Designing a minibinder against CcmA

The target was CcmA, an alphaproteobacterial protein involved in determining cell shape. Its binding site consisted mainly of strands, which offered backbone hydrogen bonds and a patch of hydrophobic side chains flanked by charged ones. All structures and binding outcomes described here were computed predictions, and none was measured in an experiment.

Target sequence: MFKNSESNGADSVNVSVIDDQMRITGTVVSDGDVILAGQLDGQIICNKLTVEDGAILNGSIETGEVVISGTVTGDVVSINAQIEASGHFEGDLKCIGIEVEAGAHVVAKFKKAPAKILKAAAKLETEAD

Starting binder sequence: GRLRFDLDVLNDDFEFEFKLEGGKATIENIKVSSDESEEETERQLRLLEQMLQDFAEKYNKNN

In silico complex, binder last:
Amino acid sequence: MFKNSESNGADSVNVSVIDDQMRITGTVVSDGDVILAGQLDGQIICNKLTVEDGAILNGSIETGEVVISGTVTGDVVSINAQIEASGHFEGDLKCIGIEVEAGAHVVAKFKKAPAKILKAAAKLETEAD
Amino acid sequence: GRLRFDLDVLNDDFEFEFKLEGGKATIENIKVSSDESEEETERQLRLLEQMLQDFAEKYNKNN
């Protein structure tokens, strides 16, 4: 689920790190945040994904938020997406909010976010109230 | 700079192709489909086209 963290503090958010020496093929599932500095071929489902500069992801992402500073090829489903100046994305993107920094490389087909993303985004607005 | 837009302003299904390459933003093949009337679908298409055109113009002026 994209929004498993409802707290305001760091004590409620667990972060997993896939460092630059790791190469994973398969599916990564976390209720918390993931930092990808290595390579992932497959799928990642988590709360927030940060793809660091130099990192490579080929496959699919399903998160509440994704920050792309490395290279992502495939499909992204998220509430928010940020593509930083060093970021490279190619593929399909289903999100509600997007930020793009000058310098980013993007070749994407944007589509309307699926119902579960829309519901998750609406719930976050209510709780932020 | 950094540019942001929100895609949740439309009630209907939409699709478009977006490219940022070499400091140039290009948006193509904008589509909207709906269970609503053709008139409402066309109105939402025009809204999306205007939003995307504004975004591309701002990005291209910054590069």
């Amino acid at each position: 689920m994209f929004k498993n963290s409802e707290s305001n503090g760091a004590d409620s958010v667990n972060v997993s790190v896939i460092d630059d020496q790791m190469r994973i093929t398969g599916t990564v599932v976390s209720d918390g945040d993931v930092i990808l500095a290595g390579q992932l071929d497959g799928q990642i489902i988590c709360n927030k994904l940060t793809v660091e500069d130099g990192a490579i992801l080929n496959g699919s992402i399903e998160t509440g938020e994704v920050v792309i500073s490395g290279t992502v090829t495939g499909d992204v489903v998220s509430i928010n997406a940020q593509i930083e100046a060093s970021g490279h994305f190619e593929g399909d993107l289903k999100c509600i909010g997007i930020e793009v920094e000058a310098g980013a490389h993007v070749v994407a087909k944007f589509k309307k976010a699926p119902a579960k993303i829309l519901k998750a985004a609406a719930k976050l607005e209510t709780e932020a109230d | 700079g950094r540019l942001r837009f929100d895609l949740d302003v439309l009630n209907d299904d939409f699709e478009f192709e977006f490219k940022l390459e070499g400091g140039k933003a290009t948006i193509e093949n904008i589509k909207v489909s709906s269970d609503e009337s053709e008139e409402e679908t066309e109105r939402q298409l025009r809204l999306l086209e205007q939003m995307l055109q504004d975004f591309a113009e701002k990005y291209n002026k910054n590069n």

The binder had 63 residues, so every residue numbered 80 or higher below belongs to the target. The binder's first strand and adjoining loops paired with target Ile96 to Ala102, and its second strand with Val106 to Lys112. Each trial made one or more swaps in the best design so far and was judged against it.

The first trial changed Phe16 to Leu, and binding was expected to be weaker than that of the starting design. Phe16, in the second strand, had rested against target Phe110 and hydrogen bonded to its backbone. The variant could not be placed reliably on the target, suggesting that the phenyl ring fitted there better than a branched side chain. Phe16 stayed.

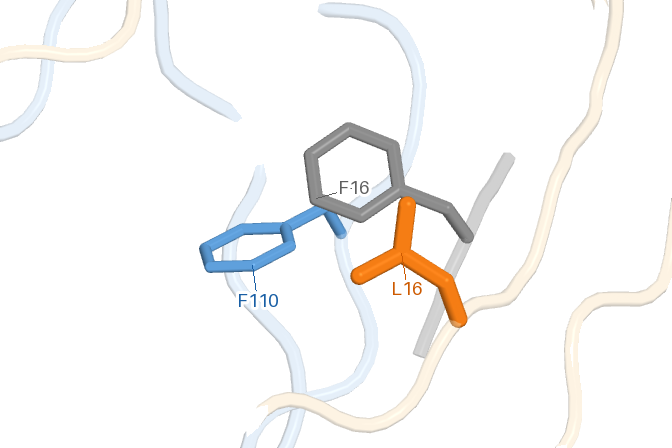
Phe16 to Leu beside target Phe110, with the old side chain in gray, the new one in orange and the target's residues in blue. Dashes in these pictures mark polar contacts in a single prediction; the text goes by what most predictions agree on, which may be fewer bonds.

Leu3 to Tyr was worth a look because it greatly improved predicted binding. Both residues made a backbone hydrogen bond from the first strand to target Val100, so their own contacts did not explain the gain. The effect may have been indirect: binder Phe5 now reached Phe110 and Phe55, in the helix, reached Val100, although Glu15 lost its salt bridge to Lys109. Tyr3 was carried forward.

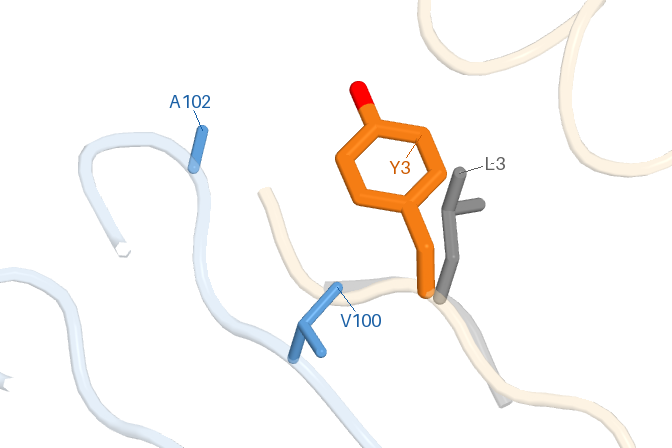
Leu3 to Tyr, with target Val100 and Ala102.

With Asp13 to Glu, Phe16 to Trp and Leu20 to Phe, predicted affinity came out far behind the best design so far. No dependable model of the complex emerged. Phe16 had lain against Phe110, and Leu20 against Val100 and Val106, so larger side chains may have crowded these hydrophobic contacts. All three swaps were dropped.

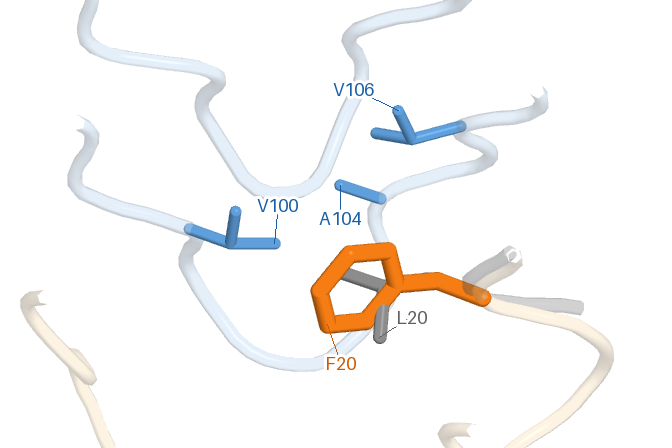
Leu20 to Phe, with target Val100, Ala104 and Val106.

For the variant combining Asp6 to His, Phe16 to Tyr, Phe18 to Met and Lys19 to Arg, binding was expected to be weaker. His6, Tyr16 and Arg19 made much the same contacts as their predecessors. Met18 still touched Phe110 but not Val106, and Phe55 left Val100. Thinner hydrophobic packing was a possible cause, and the set was not kept.

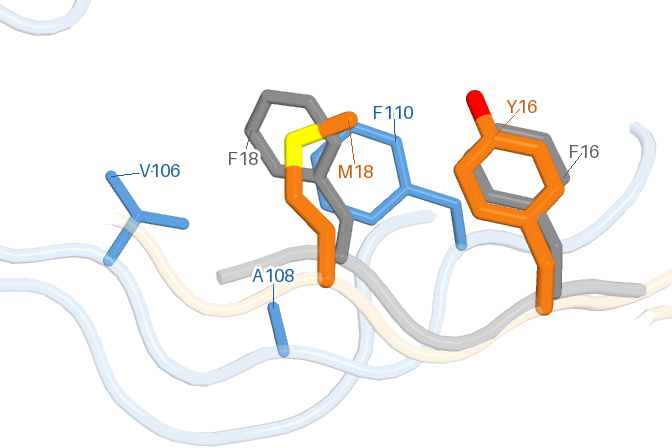
Phe18 to Met and Phe16 to Tyr, with target Val106, Ala108 and Phe110.

Tyr3 to Pro, Phe14 to Tyr and Glu21 to Val together severely impaired modelled binding and were discarded. Pro3 kept a backbone bond to Val100, but those from Gly1 to Ala102 and from position 14 to Lys112 disappeared, and Val21 did not reach Val107. Proline lacks an amide hydrogen and generally suits strands poorly, so it may have loosened the nearby pairing.

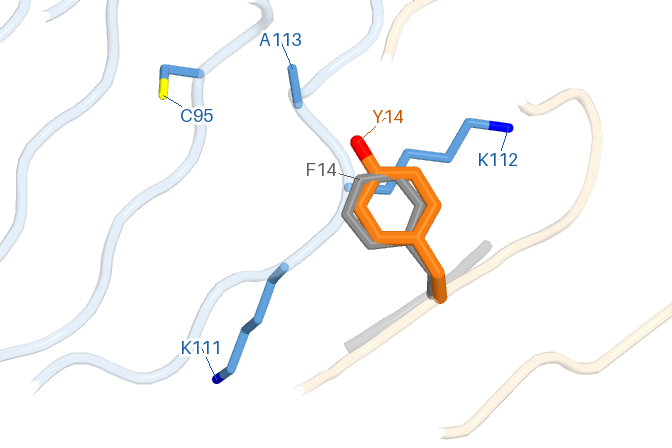
Phe14 to Tyr, with target Cys95, Lys111, Lys112 and Ala113.

After Leu7 to Tyr, Asp8 to Asn and Glu21 to Tyr, computed affinity fell far behind, and none of the swaps was retained. Tyr7 touched Phe110 as leucine had, but traded side-chain contact with Ile96 for packing and hydrogen bonding with Cys95. Asn8 removed a negative charge near Glu125, and Tyr21 stayed against His105 and Val107. These modest changes did not account for so large a loss.

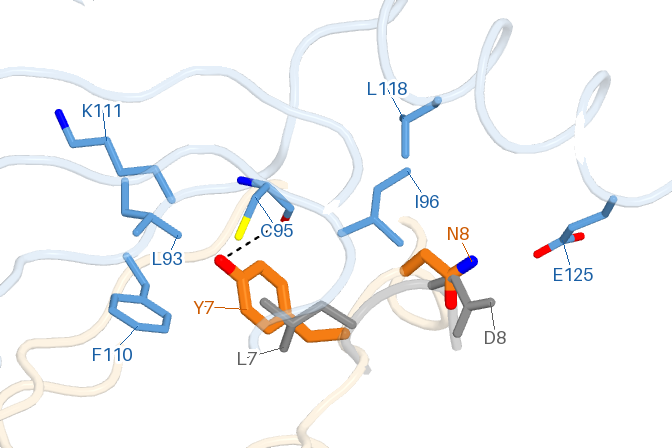
Leu7 to Tyr and Asp8 to Asn, with target residues including Cys95, Ile96, Phe110 and Glu125.

The next trial combined Phe5 to Leu, Leu7 to Phe and Phe18 to Met, and binding was expected to be stronger. From its loop, Phe7 added Cys95 and Ile98 to leucine's contacts with Ile96 and Phe110. Leu5 gave up Phe110 and Met18 gave up Val106, while all three positions kept their backbone bonds. Moving the ring from position 5 to 7 may have filled the hydrophobic patch better, though no swap was tested alone. All three were carried forward.

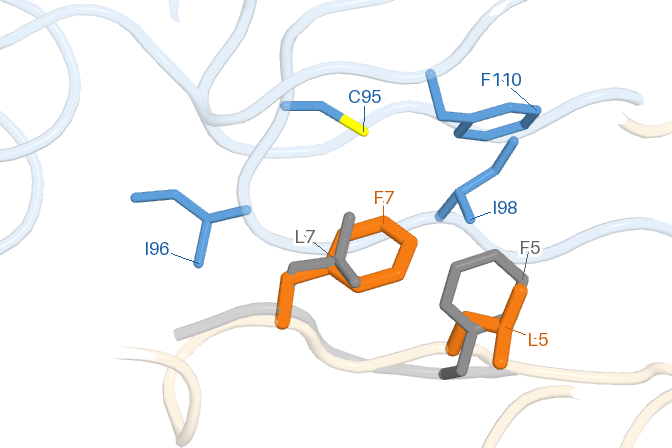
Leu7 to Phe and Phe5 to Leu, with target Cys95, Ile96, Ile98 and Phe110.

Asp12 to Tyr, Phe16 to Tyr and Glu21 to Asn deserved attention because they sharply reduced predicted binding. Position 12 still only grazed Lys112, Tyr16 stayed against Phe110, and Asn21 lost Val107. The larger change was at Phe7, which lost its packing against Cys95, Ile98 and Phe110. The added hydroxyl at position 16 may have disturbed this nonpolar cluster. The swaps were set aside.

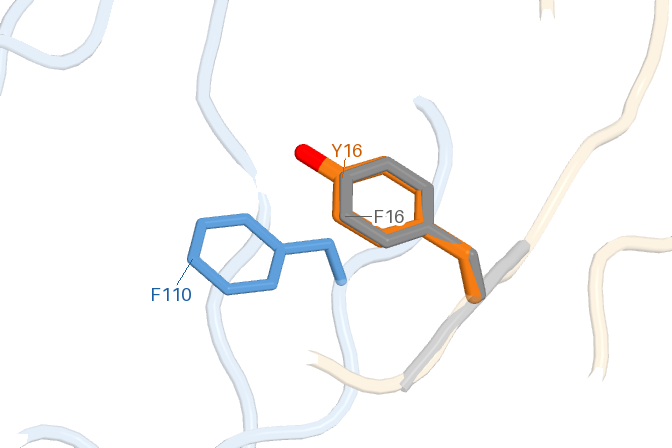
Phe16 to Tyr, with target Phe110.

With Gly1 to Ser, Arg2 to Gln, Phe14 to Trp and Glu21 to Asp, predicted affinity came out about even, leaving the best design so far unchanged. Neutral Gln2 gave up arginine's salt bridges to Glu84, Glu99 and Glu101, and Asp21 lost Val107. Trp14 gained contact with Phe110 as Phe7 lost it. New salt bridges from Arg4 to Glu99 and from Glu15 to Lys109 may have offset the losses.

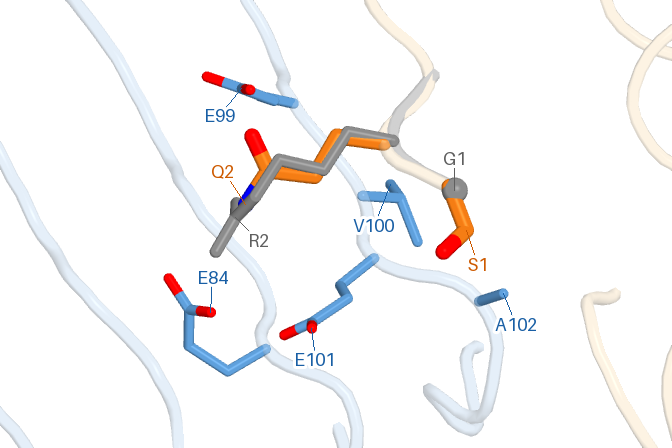
Arg2 to Gln and Gly1 to Ser, with target Glu84 and Glu99 through Ala102.

For Asp8 to Thr, Asp13 to Glu, Glu17 to Tyr and Glu21 to Lys, binding was expected to be on par with the best design so far. Thr8 removed the like charge near Glu125, Glu13 settled against Lys112, and Tyr17 exchanged Lys109 for Val107 and Ala108. Lys21 lost Val107, and Phe7 lost Ile98. Gains and losses apparently balanced, and the swaps were not adopted.

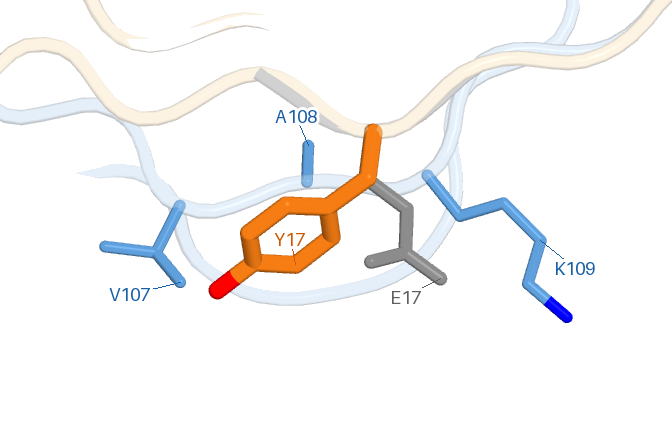
Glu17 to Tyr, with target Val107, Ala108 and Lys109.

Asp8 to Ala, Phe14 to Arg, Glu15 to Asp and Phe16 to Leu together greatly impaired computed binding and were dropped. Phe14 had lain along Lys111 and Lys112 and bonded to the latter's backbone. Arg14 only brushed them, perhaps repelled by their positive charges. The shorter Asp15 scarcely reached Lys111, and although Leu16 still met Phe110, that swap had already been unfavorable alone.

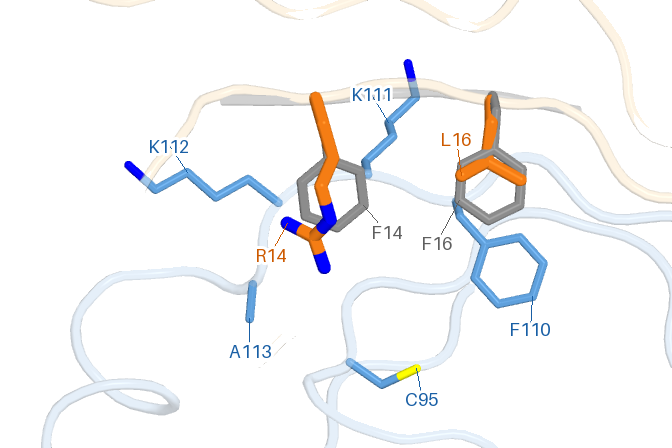
Phe14 to Arg and Phe16 to Leu, with target Cys95 and Phe110 through Ala113.

The predicted affinity of the Leu5 to Trp variant came out behind. Trp5 preserved the backbone bond and packing with Ile98 and also reached Val100, but binder Phe55 lost its own contact with that valine. The bulky ring may simply have displaced a useful neighbor, and Leu5 stayed.

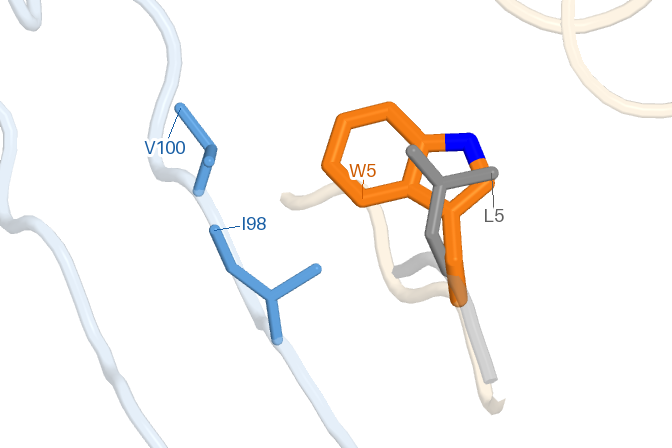
Leu5 to Trp, with target Ile98 and Val100.

For the Asp6 to Gln variant, binding was expected to be about the same. Both residues only skimmed the target around Ile96 and Gly97, and Arg4 lost its hydrogen bond to Asn80 without evident cost. This first-strand side chain seemed to contribute little, and Asp6 remained.

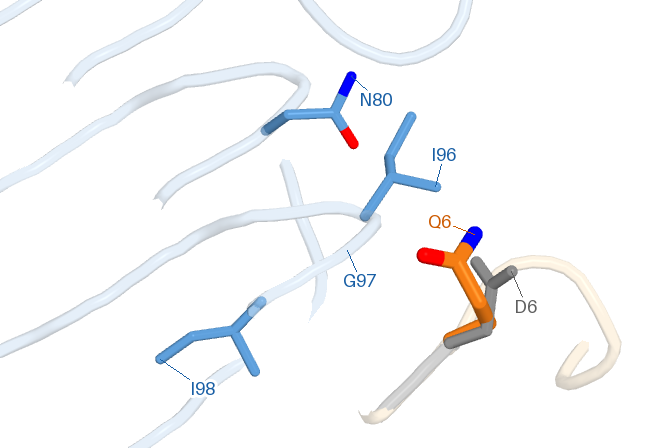
Asp6 to Gln, with target Asn80, Ile96, Gly97 and Ile98.

Leu5 to Gly, Phe7 to Trp and Glu15 to Met merited a look because they greatly weakened modelled binding. The backbone bonds at positions 5 and 7 survived, but glycine had no side chain to lay against Ile98, and Trp7 lost all the packing of Phe7. Met15 added contact with Lys109. Strand pairing apparently could not make up for the lost hydrophobic packing, and the set was rejected.

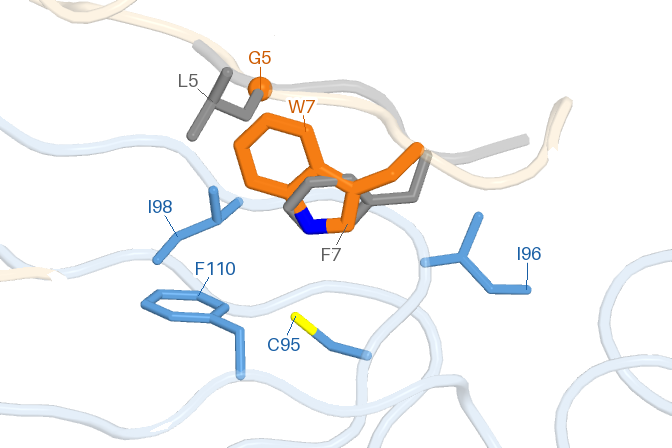
Phe7 to Trp and Leu5 to Gly, with target Cys95, Ile96, Ile98 and Phe110.

With Phe16 to Tyr, Lys19 to Leu and Leu20 to Trp, computed affinity came out far behind. The original residues had covered Phe110, Val107, Val100 and Val106, whereas the variant's position on the target was uncertain. As before, enlarging positions 16 and 20 together may have overfilled the interface. None of the swaps was kept.

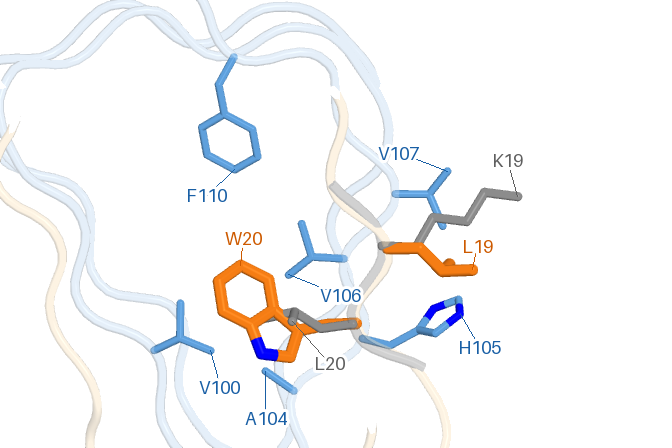
Leu20 to Trp and Lys19 to Leu, with target residues including Val100, Val106, Val107 and Phe110.

For Asp12 to Ala, Phe14 to Tyr, Glu17 to Asp and Leu45 to Tyr, binding was expected to be stronger, and all four were kept. Asp17 formed a salt bridge with Lys109, which Glu17 had merely leaned against, and Glu15 also paired with that lysine. Tyr14 preserved the contacts of phenylalanine, Ala12 hardly met Lys112, and helix position 45 made no lasting target contact before or after. Better charge pairing may have outweighed a lost hydrogen bond from Asn11 to Lys112, but no single swap could be credited.

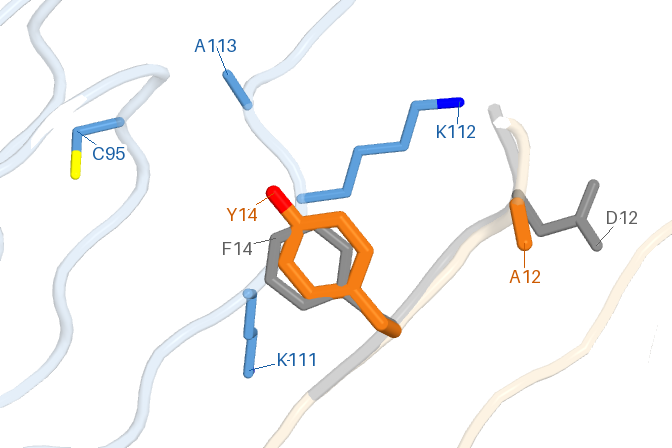
Phe14 to Tyr and Asp12 to Ala, with target Cys95, Lys111, Lys112 and Ala113.

This variant was the best overall, with a confidently modelled interface and far stronger predicted binding than the starting design. It differed from the start by Tyr3, Leu5, Phe7, Ala12, Tyr14, Asp17, Met18 and Tyr45.

Final binder sequence: GRYRLDFDVLNADYEFDMKLEGGKATIENIKVSSDESEEETERQYRLLEQMLQDFAEKYNKNN

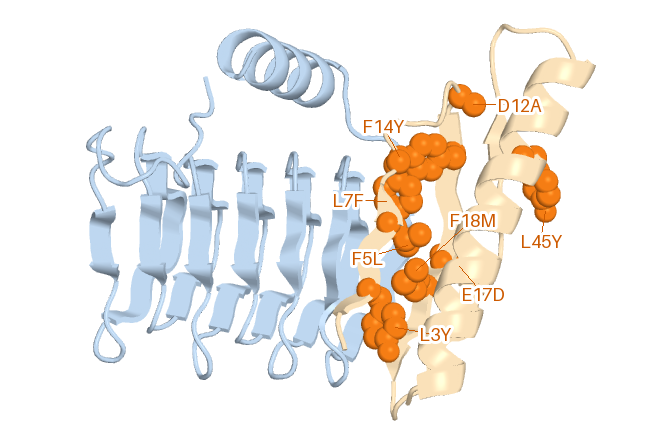
The whole final complex, with the target in pale blue, the binder in pale orange and the side chains that differ from the start as orange spheres.

Against this target, the predictions favored two strands paired with its backbone, through binder positions 1, 3, 5 and 7 on one side and 14, 16, 18 and 20 on the other. Between them they favored closely fitting nonpolar side chains: Leu5 and Phe7 at Ile98, Phe7, Phe16 and Met18 around Phe110, and Leu20 and Phe55 at Val100. Tyrosine at position 3 was the only swap to help on its own. The best design also had an aromatic ring at 14 along Lys111 and Lys112 and acidic residues at 15 and 17 beside Lys109, while positions 2, 6, 8, 13, 17 and 21 tolerated some change.

The predictions disfavored leucine at 16 and tryptophan at 5. With less certainty, because the swaps came in groups, they also argued against proline at 3, glycine at 5, arginine at 14, tyrosine or tryptophan at 7 or 16, and an aromatic ring at 20.